The target is a transposase family protein from Methanomicrobiales, possibly a single domain of it. Its site is a largely hydrophobic surface formed by two helical segments and a neighbouring strand and loop.

Target sequence: MRPVKVPPMLQTLVQVGLSAVEGREFSMLDSCPHCGGEVSGYDRKVRKFVTLIEGGSARDIHVVVRRFRCSRCGAIVPARAPFYPGTRMGSPVVDLCIVLSRSLTPGKTVALMRALGIAVDRGTVRNLRARDSGEIPTTEMFGTVLPQSMVSLLLAAFRNL

Starting minibinder, 63 residues: QISRKTYRILEEIAKEFIKEIYEILEENEDVEDEEEKEEVLEEVAEKIRNKEDFKIFVRMVIQ

The binder's first helix runs from target Leu161 and Phe158 to Met9 and Pro8, while its second also covers target Met141, Phe142 and Leu155. Every structure and effect on binding described here comes from computation rather than experiment. Each mutant is compared with its parent, the best design so far.

The first mutant combines K5S and K47E, which appear in the model to impair binding. Binder Ser5 trades the lysine's packing against target Leu161 for a hydrogen bond to its backbone, and position 47 loses a marginal contact with target Pro8. Both mutations remove positive charge, and either could be responsible.

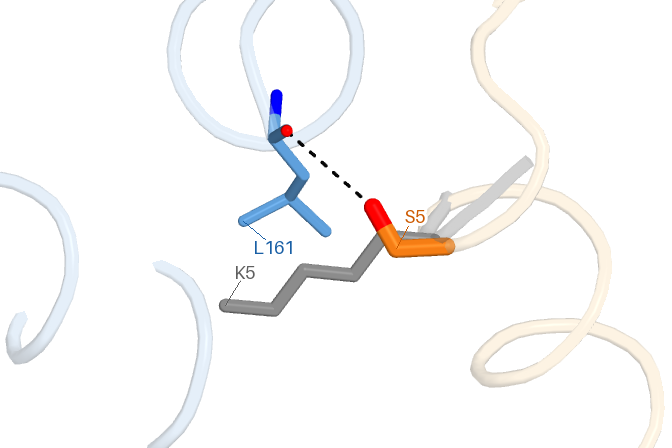
K5S beside target Leu161, with the old side chain gray, the new one orange and the target residue blue. Only one of the repeated predictions is pictured each time, with dashes for its possible hydrogen bonds; the text counts only contacts that most of the models share.

With K5R and N50Q in the binder, predicted affinity holds, and the parent stays. Arg5 lies against target Leu161 as the lysine does, while Gln50, in the second helix, keeps target Pro7 but loses Phe142. Both mutations conserve side-chain chemistry, which may explain the tolerance.

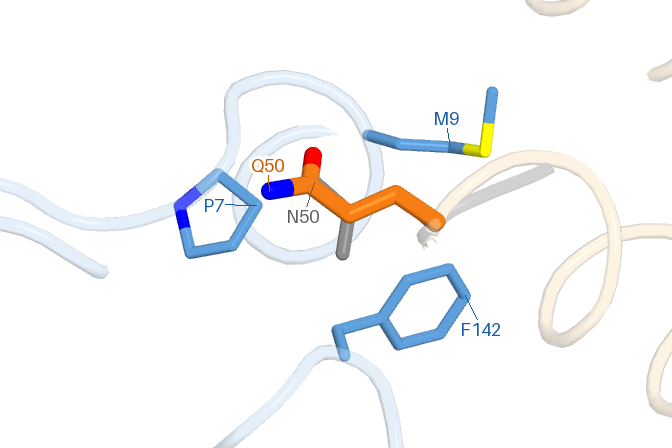
N50Q with target Pro7, Met9 and Phe142.

The predicted effect of L10F, F17L, E20P and F57T on binding is strongly negative, and the mutant cannot be placed reliably. In the parent, Leu10, Phe17 and Glu20 meet target Phe158, Met9 and Pro8, respectively, and Phe57 sits among target Leu13, Met141, Leu154, Leu155 and Phe158. Threonine probably underfills that space, and proline may disrupt the first helix.

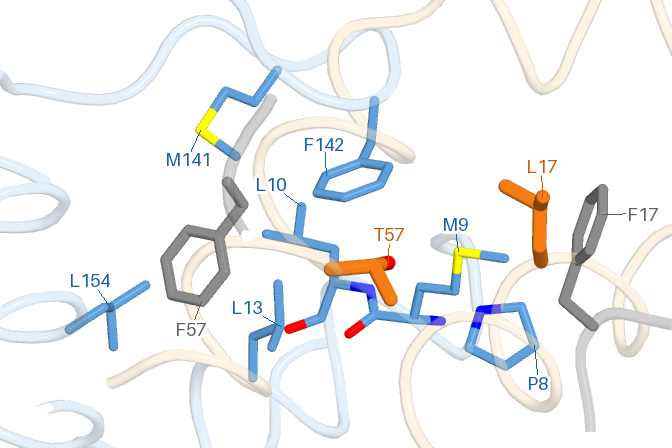
F57T and F17L overlaid on the parent's pose, with target Met9, Leu13, Met141 and Leu154.

Should S3W, E16N, F17D and K51V be made, recognition of the target is expected to improve, and this mutant becomes the parent. Val51 packs against target Met9, which the lysine only grazes, a plausible hydrophobic gain. Asp17 retains contact with that methionine, position 3 shifts its faint contact from target Leu161 to Arg159, and position 16 stays off the interface. Binder Phe54 also gains target Leu13, although no single mutation can be credited.

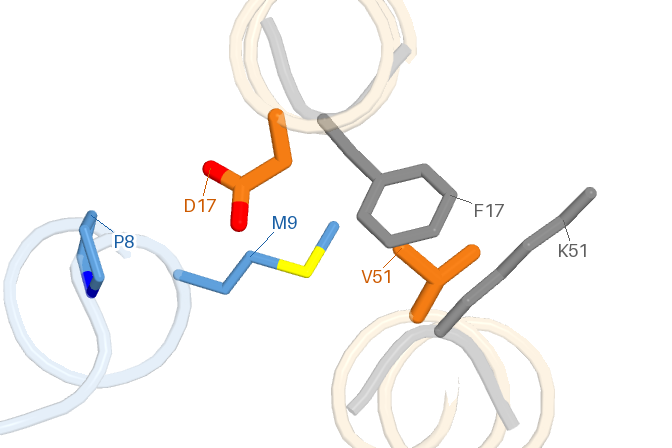
F17D and K51V with target Pro8 and Met9.

For predicted binding, the combination of I9Q, D17S, D53Q and M60F is highly detrimental, leaving the binder's position uncertain. Gln9 puts a polar group where isoleucine meets target Val16 and Phe158, and Ser17 shortens a side chain beside target Met9. The other mutations may disturb binder Asp53's hydrogen bond to the target Phe142 backbone and binder Met60's fit against target Met141 and Leu155.

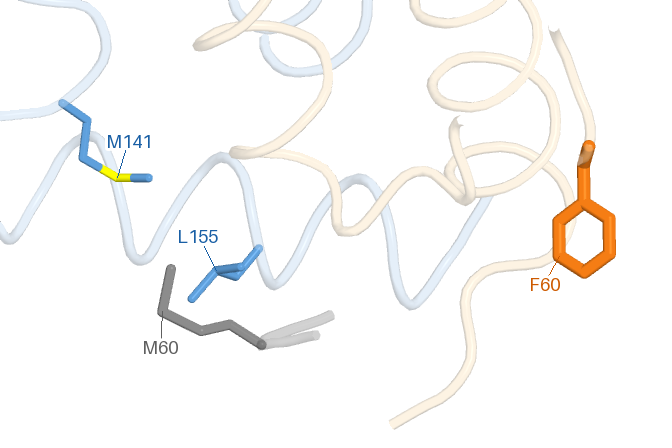
M60F overlaid on the parent's pose, with target Met141 and Leu155.

As far as modeled binding goes, F54L with Q63E is very damaging. Binder Phe54 spans target Met9, Leu13 and Phe142, whereas leucine reaches only Met9, and binder Ile9 also loses target Val16. The terminal residue 63 skims target Arg159 in either form, so removal of the aromatic ring is the likelier cause.

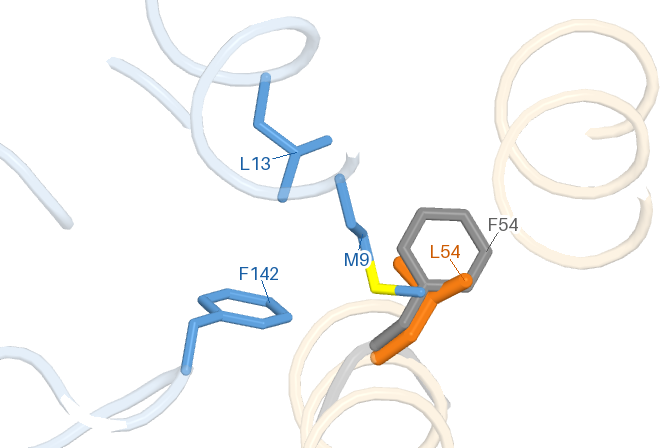
F54L with target Met9, Leu13 and Phe142.

Modeled next are L10F and M60R, which appear to impair binding severely and yield no dependable complex. Phe10 enlarges a side chain that rests on target Phe158. Arg60 brings charge to the nonpolar patch of target Met141 and Leu155, near target Arg159, where burial and repulsion could both be costly.

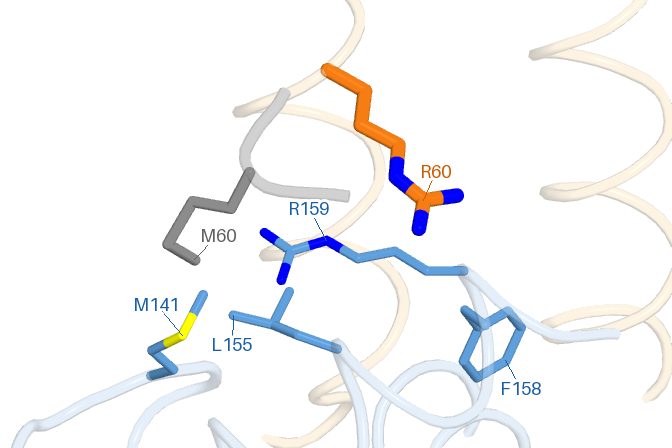
M60R overlaid on the parent's pose, with target Met141, Leu155, Phe158 and Arg159.

When W3S and K5R enter the binder, predicted affinity rises, and both are carried forward. The restored Ser3, in the N-terminal loop, brushes target Leu161 instead of Arg159, and Arg5 touches Leu161 more lightly than the lysine does. These contacts do not explain the gain.

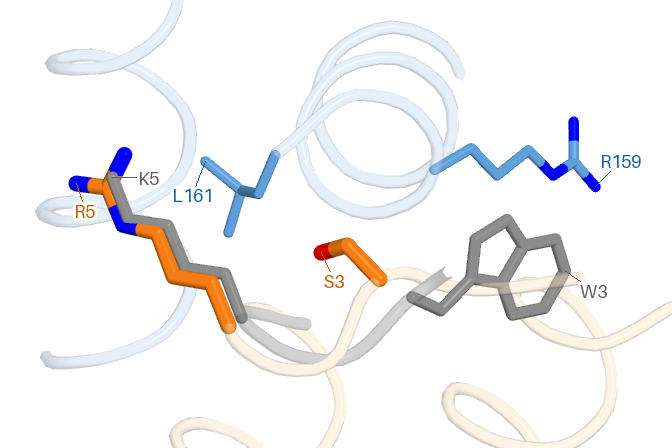
K5R and W3S with target Arg159 and Leu161.

The computed effect of L10Q and M60R on binding is sharply negative, with no trustworthy placement. Polar side chains replace the leucine against target Phe158 and the methionine against target Met141 and Leu155. A repeated large loss with Arg60 casts suspicion on it, although position 10 changes both times.

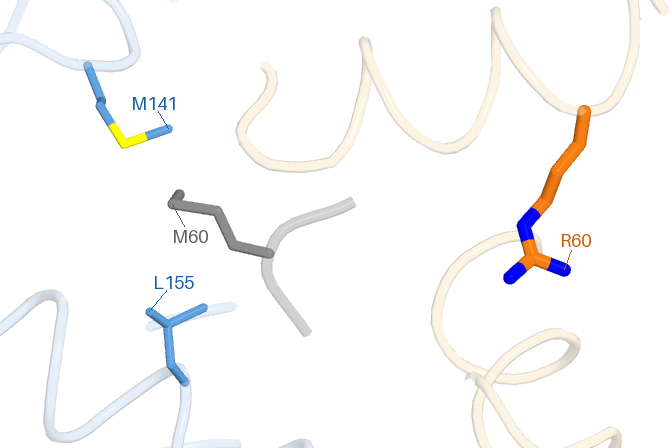
M60R overlaid on the parent's pose, with target Met141 and Leu155.

If T6S and D17Q are made, recognition is predicted to improve, and both pass into the parent. Ser6 preserves the threonine's packing and hydrogen bond with target Phe158. Gln17 still meets target Met9, and its longer, uncharged side chain may suit that nonpolar neighbour better than aspartate. Binder Ile9 and Ile13 gain contacts with target Phe158 and Leu13, respectively, suggesting a better-seated first helix.

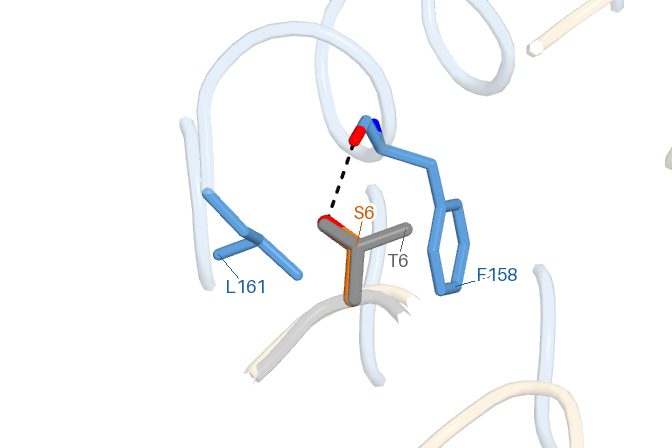
T6S with target Phe158 and Leu161.

For predicted binding, L10F with N50D is neutral, and neither is retained. Phe10 adds target Leu13 to its Phe158 contact, and binder Val61 gains packing against target Leu155 and Arg159. However, Asp50 loses target Pro7 and binder Ser6 stops packing against target Phe158, so gains and losses may cancel.

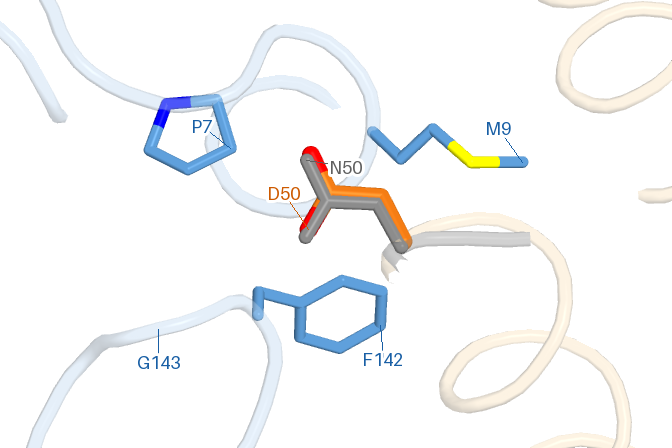
N50D with target Pro7, Met9, Phe142 and Gly143.

In terms of computed binding, I9V with F57Y is detrimental. Val9 keeps target Val16 and Phe158, and Tyr57 keeps the ring's neighbours while adding a hydrogen bond to the target Leu154 backbone. Binder Ser6 shifts its packing from target Phe158 to Leu161. The new bond may not repay burial of a hydroxyl, or the smaller valine may fit less snugly.

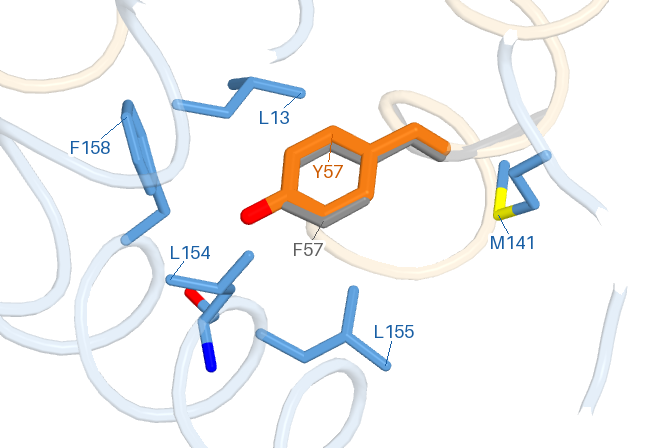
F57Y with target Leu13, Met141, Leu154, Leu155 and Phe158.

Modeled together, S6E, E20V, F54I and I56T appear to weaken binding greatly, and no clear binding mode emerges. Binder position 20 is peripheral, near target Pro8, but Glu6 places a charge beside target Phe158. Ile54 removes the ring spanning target Met9, Leu13 and Phe142, and Thr56 offers target Met141 less nonpolar surface. Any of these could contribute.

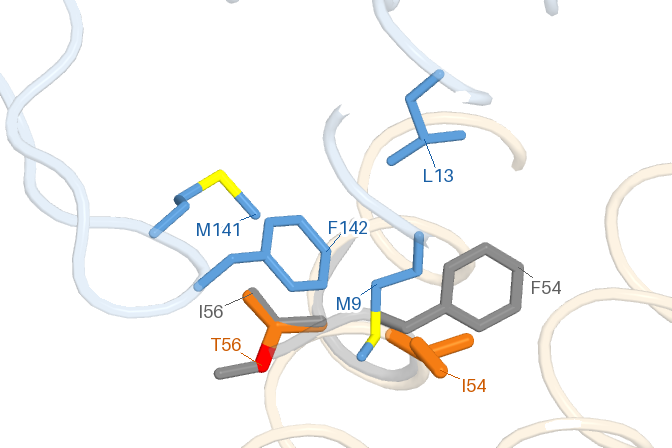
F54I and I56T overlaid on the parent's pose, with target Met9, Leu13, Met141 and Phe142.

With L10F and Q17N in the binder, predicted affinity falls. Phe10 and Asn17 keep their respective target partners, Phe158 and Met9, while binder Val61 again gains packing and Ser6 again loses it. Because L10F is tolerated alongside N50D, the shorter residue 17 is a reasonable suspect, although here Phe10 also misses target Leu13.

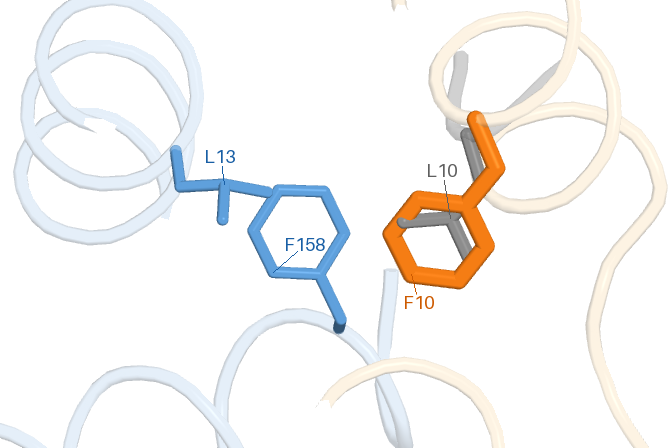
L10F with target Leu13 and Phe158.

The modeled effect of S3W and I13L on binding is strongly negative. Trp3 gives up the hydrogen bond that Ser3 makes to the target Leu161 backbone in this parent. Binder Leu13 still meets target Met9, Thr12 and Leu13, but binder Val51 loses target Met9. Since Trp3 also occurs in an improved mutant, altered branching at position 13 may matter more.

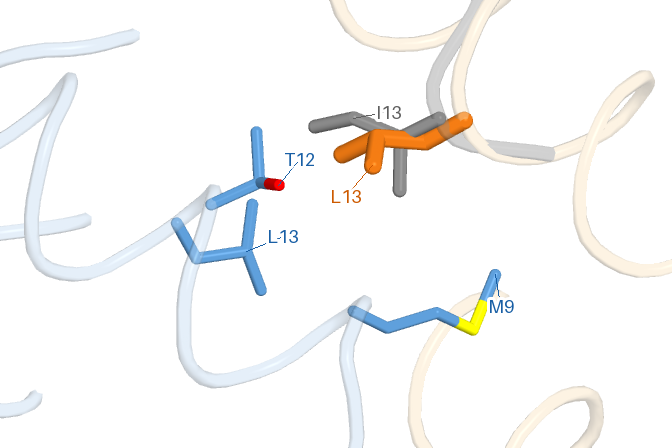
I13L with target Met9, Thr12 and Leu13.

Should S6T, E20M, N50D and V51Q be made, recognition is expected to continue about unaltered, so the parent stands. Thr6 keeps the hydrogen bond to target Phe158, and Met20 packs more closely against target Pro8. That may offset Asp50 losing target Pro7, Gln51 withdrawing from target Met9, and reduced packing by binder Ile9 and Ile13.

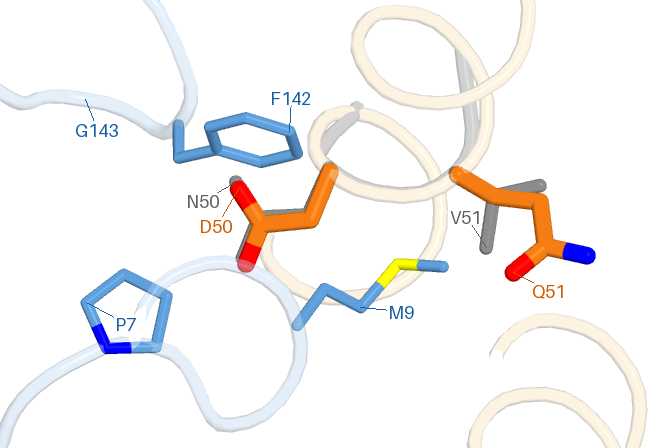
N50D and V51Q with target Pro7, Met9, Phe142 and Gly143.

The best design is the tenth mutant, which differs from the start by K5R, T6S, E16N, F17Q and K51V. It is predicted to bind far better than the starting design, with a confidently modeled interface.

Final sequence: QISRRSYRILEEIAKNQIKEIYEILEENEDVEDEEEKEEVLEEVAEKIRNVEDFKIFVRMVIQ

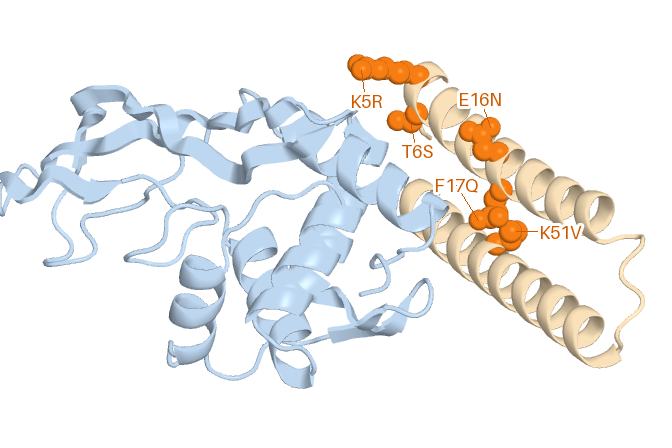
The final complex, with the target pale blue, the binder pale orange and side chains that differ from the start as orange spheres.

The predictions favor a hydrophobic binder face, with Ile9, Leu10 and Ile13 in the first helix and Phe54, Ile56, Phe57, Met60 and Val61 in the second, covering target Met9, Leu13, Met141, Leu155 and Phe158. Around this core, they favor a small hydroxyl side chain at position 6 and aspartate at 53, which hydrogen-bond to the target backbone, as does Ser3. Gln17 and Val51 suit the surface around target Met9, although each arrives with other mutations, and positions 20 and 50 tolerate some variation.

The changes to avoid, all inferred from combined mutations, are loss of the aromatic ring at 54 or 57, polar or charged residues in the core, replacement of Met60 by arginine or phenylalanine, reshaping of Ile13, and proline within a helix. An added hydrogen bond does not by itself ensure better predicted binding.